The target is a PAS domain-containing protein from Alphaproteobacteria.

Target sequence: MGMLIFSRLAAPFGMWETHAGEPLQDTPDMMVELRDQWRECAAGPAIPRALDFTPVALRSIANNLALVDLRLGVEQARYLWAGQGLVKLFGPPLTGKLLSQCYSGKTLAEVRDAYRRMLELGGPVFSDRCFRVFTEKLGYHRLMLPLLDDTGEVGFAMLMILPKGGLRSASDWRCLEMELDLVEALRSTER

Starting minibinder sequence: SDEEAYEEVYEVLKKLKELIGENPAVKDKYQKELDRLFDDLENGGDIEDIKKKAIDIFKKLFGF

Structure prediction before any mutation:
Amino acid sequence: MGMLIFSRLAAPFGMWETHAGEPLQDTPDMMVELRDQWRECAAGPAIPRALDFTPVALRSIANNLALVDLRLGVEQARYLWAGQGLVKLFGPPLTGKLLSQCYSGKTLAEVRDAYRRMLELGGPVFSDRCFRVFTEKLGYHRLMLPLLDDTGEVGFAMLMILPKGGLRSASDWRCLEMELDLVEALRSTER
Amino acid sequence: SDEEAYEEVYEVLKKLKELIGENPAVKDKYQKELDRLFDDLENGGDIEDIKKKAIDIFKKLFGF
């Protein structure tokens, strides 16, 4: 009776990811709108400069955004700024910290691989990160947008993170007010 | 069964231990909570309460 051997032994934890250069089936409209603004700012196939890219209605979405400094390479990547929604949902303050100060081991490798994927593609990356814990399905959508530094290289990434499934129901990202420090973080892309 | 529920929760707690170790910024905070969940499980604690607490910790452990 081998055909039933695994029906009662399904793992109580699973995790999987999907990545693409275009929106995925369930990509939220808000992310597509941000990618469209990014594309419009680039005036065609070019990647926009960080100094030129200010998302429309930034104050209303800033809780879901982060800006990452890649000018010293992925190994030295640092959060220049992270929206309060990400901080409250996922841990202690991220702003000012290296990725290697926030994560280690396999998690650090997976996070770094996301930035490498964006750099290799040379454009936006949409991700769907899913996991199941017991019967609870959790996850988030991630948009990663490359931005040019003042030397013309991709020196920054803007992230948007939107929760999905049970994670969305556990958190109200929109009730978090973004401090005006966002403007100063964007200005730091000049140096 | 009770044994299956115990084993299921135990596997998730072991996964949480791994993930907490991969998140040094929060490790000290959640390690104590995790140790309590292991103790609760071994002492016959409420399985559904332990599951809810484990899920809540899990939500804090994914990187960007």

Every structure here is a computed model, and each effect on binding is inferred from those models rather than measured.

## Round 1: Glu8Ala and Gly63Ser

Glu8, in the binder's first helix, rests against the target's Pro12 and Phe134. Gly63, in its tail, makes a backbone hydrogen bond to the target's Arg129. The double mutant is predicted to bind better than the starting design and becomes the current lead.

Ala8 keeps only Pro12. Ser63 retains the Arg129 bond, adds a backbone bond to the target's Tyr140 and touches its Tyr103. A better-anchored tail may explain the gain, though the two mutations arrive together.

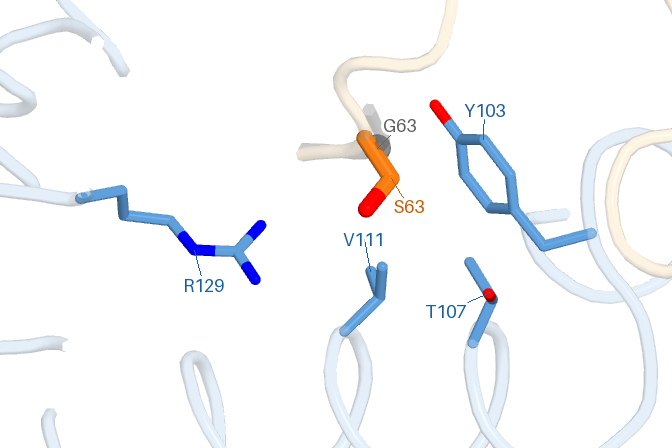
Gly63Ser near the target's Tyr103 and Arg129, with the old side chain in gray, the new one in orange and target residues in blue. Each close-up shows one of several predicted models, with close polar atoms joined by dashes; the text follows the consensus of the predictions, so the two can differ.

## Round 2: Lys15Arg and Ser63Gln

Lys15, on the first helix, lies against the target's Phe13, while Ser63 holds its new tail contacts. This pair underperforms the lead in silico.

Arg15 still reaches Phe13, but Gln63 finds no stable partner, and the binder's Phe64 loses a backbone bond to the target's Tyr79. The longer side chain may unsettle the tail.

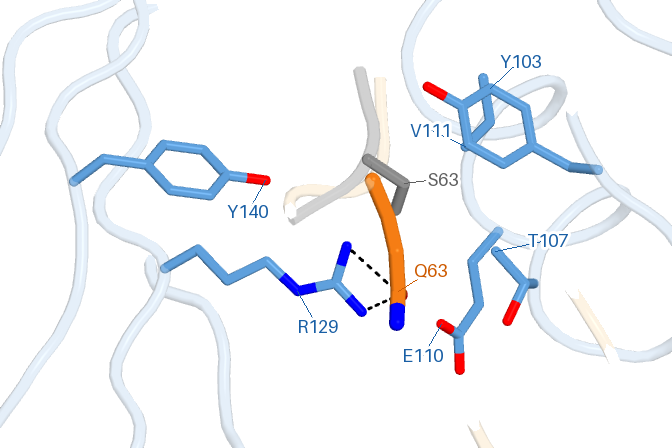
Ser63Gln beside the target's Tyr103, Arg129 and Tyr140.

## Round 3: Glu11Leu and Glu22Ser

Glu11 touches the target's Pro12. Glu22, at the end of the first helix, pairs backbones with the target's Ser104, lies along Lys106 and Thr107, and hydrogen-bonds to both the backbone and side chain of Thr107. Together, the mutations are expected to hurt binding.

Leu11 keeps Pro12. Ser22 still bonds to Ser104 and the Thr107 side chain, but seems too short to reach the Thr107 backbone or cover Lys106.

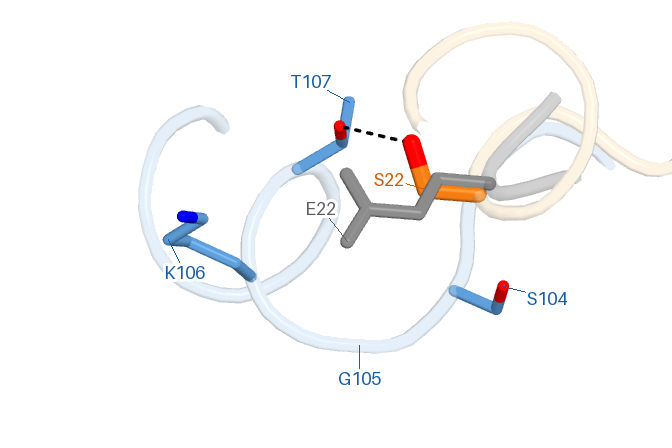
Glu22Ser against target residues Ser104 through Thr107.

## Round 4: Val9Thr and Asn23Arg

Val9 meets the target's Phe134, and Asn23, in the loop after the first helix, meets its Tyr103. The variant outperforms the lead in silico and takes its place.

Thr9, similar in shape to valine, keeps Phe134. Arg23 hydrogen-bonds to the target's Thr107, and the binder's Phe62 and Phe64 shift from the target's Phe90 to Leu89. Arginine's reach may help, but its contribution is not isolated.

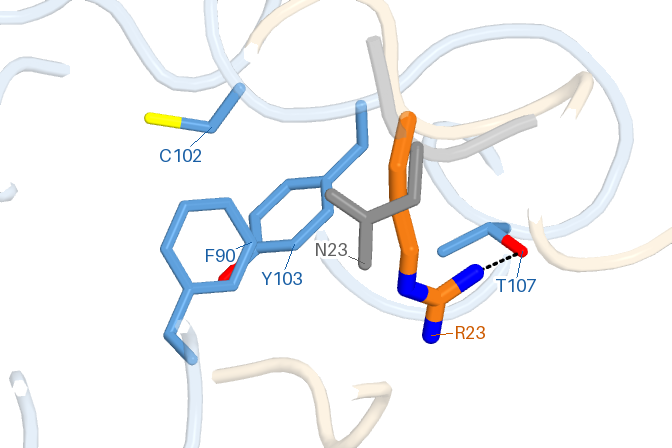
Asn23Arg among the target's Phe90, Tyr103 and Thr107.

## Round 5: Val12Thr, Phe58Leu and Ser63Asp

Val12 nestles among the target's Pro12, Val133 and Phe134. Phe58, on the third helix, covers the target's Phe13, Phe131, Val133 and Leu138, and Ser63 bonds to its Arg129 and Tyr140. The triple mutant is predicted to bind far worse.

Thr12 retains only Phe134, while Leu58 keeps its partners with a smaller side chain. Asp63 even forms a salt bridge with Arg129. Weaker hydrophobic packing, or the cost of shielding aspartate from water, could outweigh that bridge.

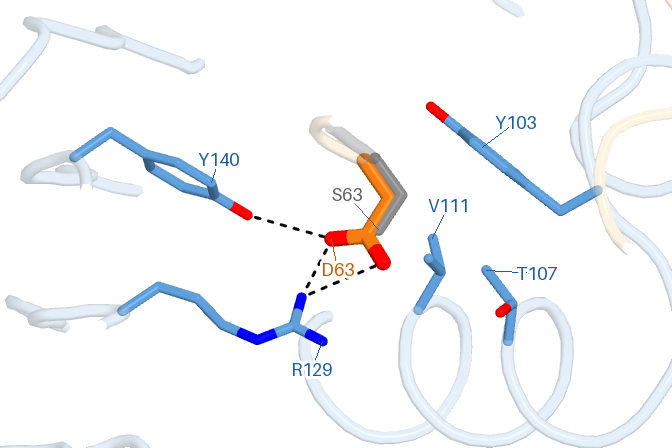
Ser63Asp near the target's Tyr103, Arg129 and Tyr140.

## Round 6: Ala25Gln and Ile55Thr

Ala25, in the binder's loop, only grazes the target's Pro92, Lys97 and Gln101. Ile55, on the third helix, contacts its Val133, Phe134 and Glu136. Predicted binding is essentially unchanged, so the lead stays.

Gln25 settles against Pro92 and hydrogen-bonds to Lys97, while Thr55 keeps only Val133. The gain and loss may cancel, or both may matter little.

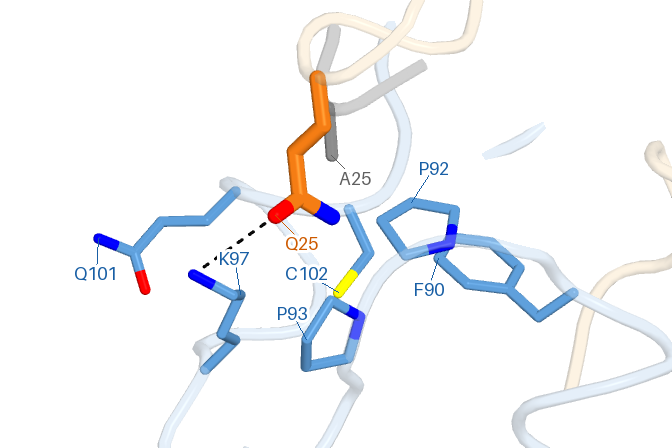
Ala25Gln beside the target's Pro92, Lys97 and Gln101.

## Round 7: Val12Leu and Lys60Phe

Val12 sits among the target's Pro12, Val133 and Phe134, whereas Lys60, on the third helix, just brushes target residues Lys88 through Phe90. The changes are predicted to impair binding severely.

Phe60 gains the target's Leu89, but Leu12 loses Pro12, and the binder's Thr9 and Ile55 both leave Phe134. Threonine at position 12 also lost Pro12, which suggests this spot needs valine's compact shape as well as its nonpolar surface.

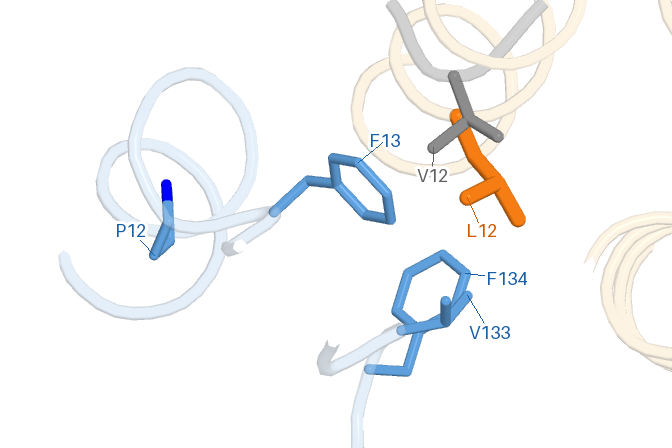
Val12Leu among the target's Pro12, Val133 and Phe134.

## Round 8: Ala8Glu and Ala25Gly

Ala8, which touches the target's Pro12, reverts to glutamate, and the lightly engaged Ala25 loses its side chain. In silico, the variant runs level with the lead, which is retained.

Glu8 regains the target's Phe134, and Gly25 merely skims its Gln101. Both positions look tolerant, hinting that Ser63 mattered more than Ala8 in round 1.

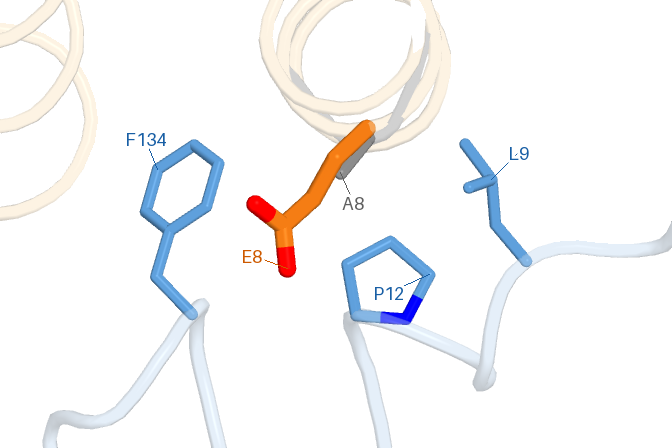
Ala8Glu next to the target's Pro12 and Phe134.

## Round 9: Glu22Asn and Lys59Tyr

Glu22 grips the target loop and helix turn from Ser104 to Thr107, and Lys59, on the third helix, leans on the target's Leu138. This combination is predicted to bind worse.

Tyr59 keeps Leu138 and adds a hydrogen bond to the target's Glu136. Asn22, however, loses the bonds to the Lys106 and Thr107 backbones. Like serine, it probably lacks the necessary length.

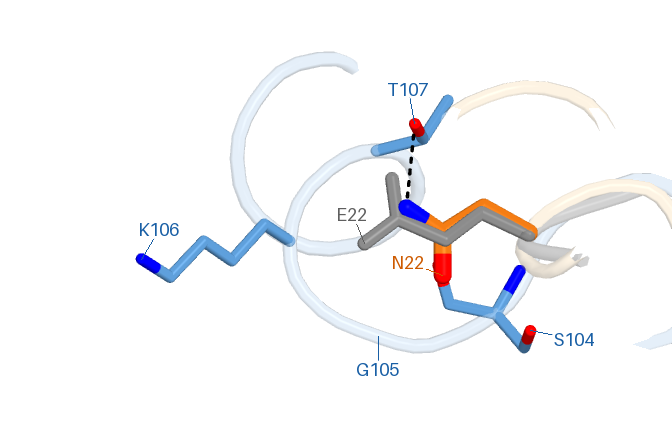
Glu22Asn against target residues Ser104 through Thr107.

## Round 10: Lys51Leu and Ile55His

These third-helix neighbors both touch the target's Phe134, and Ile55 also meets its Val133 and Glu136. Replacing both is expected to hurt binding badly.

Leu51 stays on Phe134, but His55 abandons Val133 and Phe134, touching Glu136 and Leu138 instead. The binder's Thr9 also loses Phe134. A polar ring may fit poorly where a branched side chain sat.

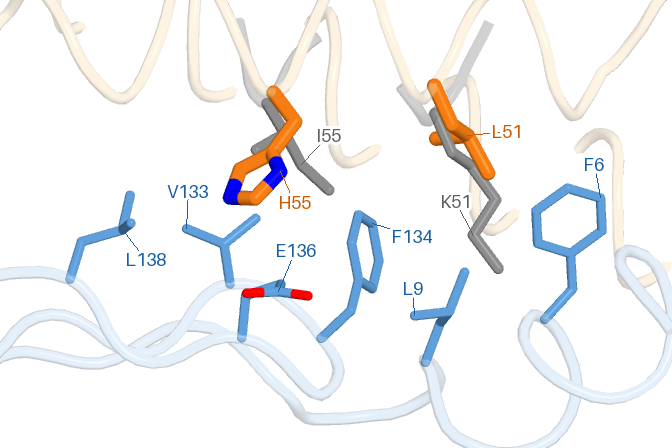
Ile55His and Lys51Leu near the target's Val133, Phe134, Glu136 and Leu138.

## Round 11: Lys51Thr, Lys60Glu and Phe64Tyr

Lys51 touches the target's Phe134, and Lys60 is peripheral. The binder's terminal Phe64 lodges among the target's Leu86, Leu89, Tyr140 and Ile161, its backbone bonded to Tyr79, Tyr103 and Tyr115. The variant underperforms by a wide margin in silico.

The model cannot place this binder reliably, so there are no new contacts to interpret. Burying a hydroxyl in that greasy pocket could be costly, but any of the three mutations may be responsible.

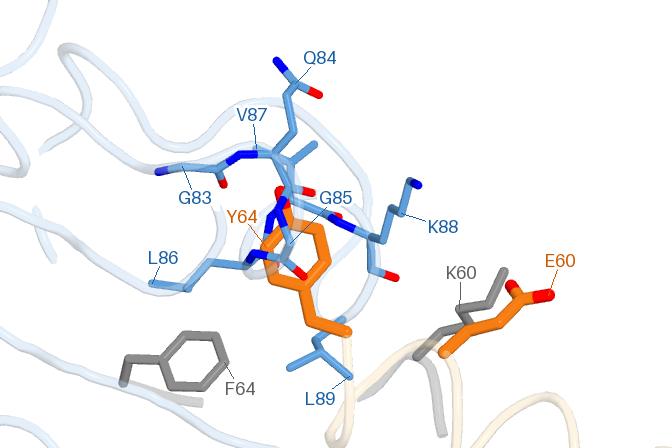
Phe64Tyr and Lys60Glu, laid onto the earlier design's pose, near the target's Leu86, Lys88 and Leu89.

## Round 12: Lys51Met and Ser63Phe

Lys51 lies by the target's Phe134, while Ser63 touches its Tyr103 and bonds to Arg129 and Tyr140. The resulting design is predicted to bind much worse.

Met51 keeps Phe134. Phe63 spreads over the target's Tyr103, Thr107, Glu110, Val111 and Arg129 but gives up the Arg129 hydrogen bond, and the binder's Phe58 loses the target's Leu138. The added contact may really be crowding.

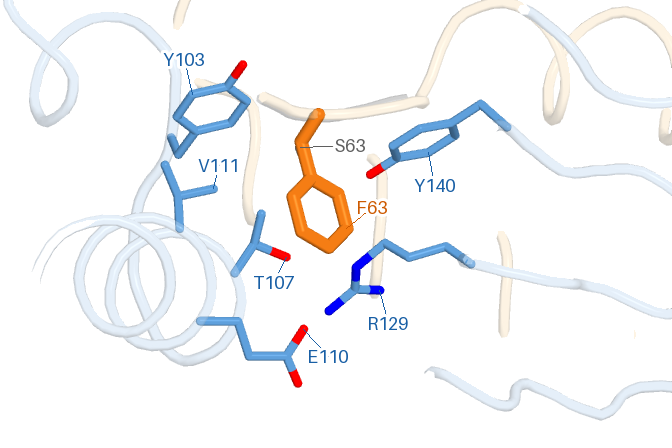
Ser63Phe among the target's Tyr103, Glu110, Val111 and Arg129.

## Round 13: Lys15Arg and Phe58Tyr

Both binder residues contact the target's Phe13, with Phe58 also covering its Phe131, Val133 and Leu138. The pair is predicted to impair binding.

Arg15 keeps Phe13 but brings its positive charge near the target's Lys106. Tyr58 loses Phe131 and Leu138, perhaps because its hydroxyl is unwelcome on this nonpolar surface. Either could account for the drop.

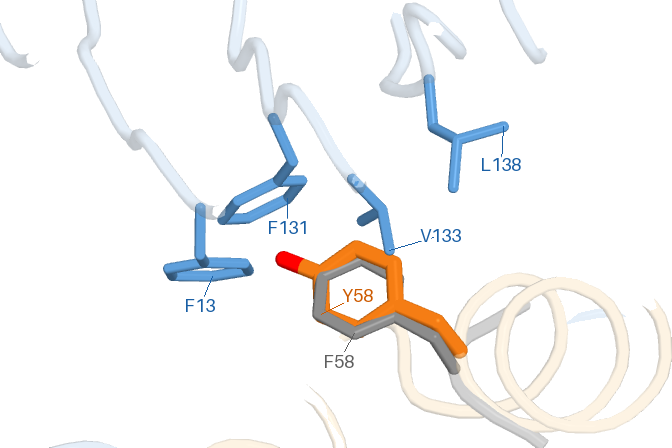
Phe58Tyr against the target's Phe13, Phe131, Val133 and Leu138.

## Round 14: Lys51Glu and Ser63Ile

The mutations again replace the lysine beside the target's Phe134 and the serine bonded to its Arg129 and Tyr140. In silico, this variant underperforms the lead.

Glu51 keeps Phe134 and forms a salt bridge with the target's Arg8. Ile63 touches the target's Tyr103, Val111 and Arg129 but loses the Arg129 hydrogen bond. As with the other replacements for serine, extra bulk is a plausible culprit.

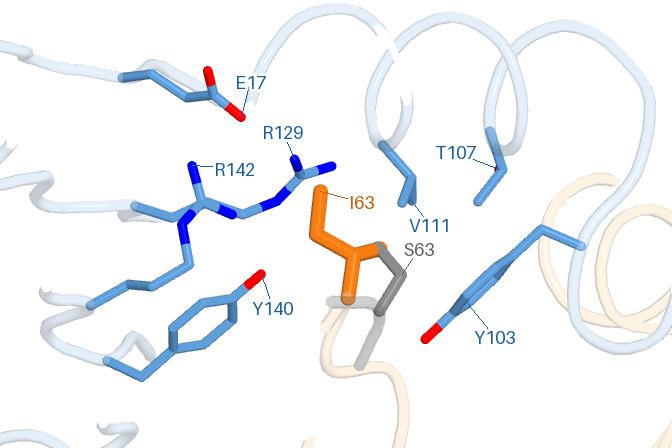
Ser63Ile near the target's Tyr103, Val111 and Arg129.

## Round 15: Glu22Gln, Lys51Gln and Ile55Val

Glu22 binds the target's Ser104 to Thr107 stretch, while Lys51 and Ile55 flank its Phe134. These changes are expected neither to help nor to hurt, and the lead stands.

Gln22 loses Lys106 but keeps the Thr107 backbone bond that serine and asparagine lost, suggesting that length matters more than charge. Gln51 and Val55 preserve their predecessors' contacts.

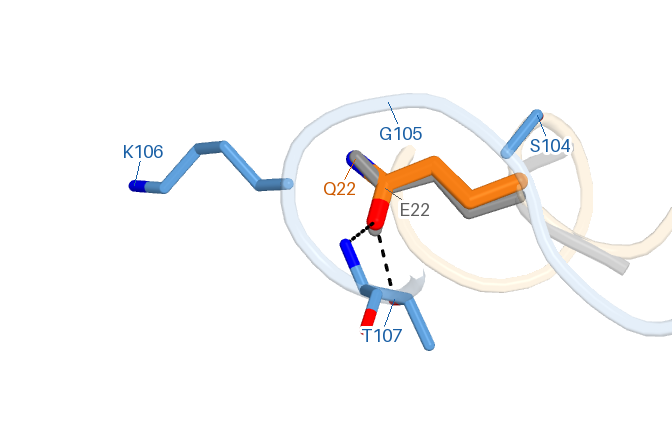
Glu22Gln against target residues Ser104 through Thr107.

## Round 16: Lys17Glu, Lys51Gln and Phe62Val

Lys17, on the first helix, has no lasting contact with the target, and Lys51 touches its Phe134. Phe62, in the tail, lies against the target's Leu89, Phe131, Gly139 and Tyr140. The trio is predicted to improve binding and becomes the current lead.

Glu17 remains unengaged, and Gln51 adds the target's Ile5. Val62 keeps Leu89 and trades its other partners for Leu167. A smaller residue may let the tail settle, but the contacts don't clearly explain the gain.

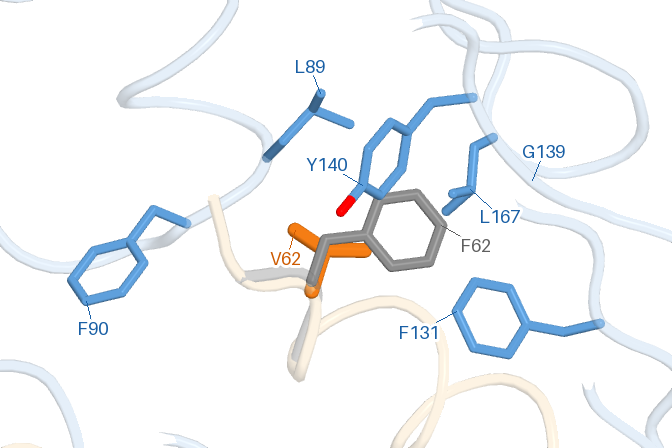
Phe62Val among the target's Leu89, Phe131, Tyr140 and Leu167.

## The final design

The round 16 design is the best overall. It carries Glu8Ala, Val9Thr, Lys17Glu, Asn23Arg, Lys51Gln, Phe62Val and Gly63Ser, and is predicted to bind far better than the starting design, with a confidently modelled interface.

Final sequence: SDEEAYEATYEVLKKLEELIGERPAVKDKYQKELDRLFDDLENGGDIEDIQKKAIDIFKKLVSF

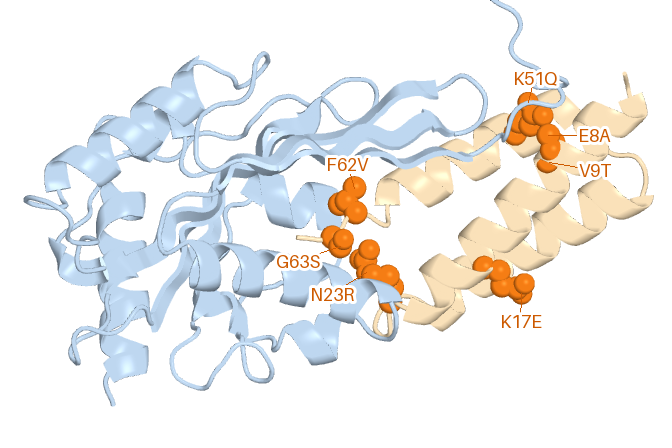
The final complex, with the target in pale blue, the binder in pale orange and side chains that differ from the start as orange spheres.

## What this target wants

Every round combined mutations, so preferences at single positions are inferences. The predictions favor nonpolar cover for the target's Pro12, Phe13 and Phe131 to Leu138 surface: valine at binder position 12, phenylalanine at 58 and a modest branched residue at 55. Binder position 22 appears to need the reach of glutamate or glutamine to bond with the target's Thr107 backbone.

In the binder's tail, the models favor a small serine at 63 and a terminal Phe64, its ring in a hydrophobic pocket and its backbone held by target tyrosines. Valine suffices at 62. Elsewhere on the binder, arginine at 23 and glutamine at 51 accompany predicted gains, while positions 8 and 25 look flexible.

The predictions argue against enlarging binder residue 63, shortening 22, altering Val12, placing histidine at 55, swapping Lys15 for arginine, or adding hydroxyls to Phe58 and Phe64. Neither new salt bridge in rounds 5 and 14 rescued its design, so preserving close fit looks more promising than adding contacts.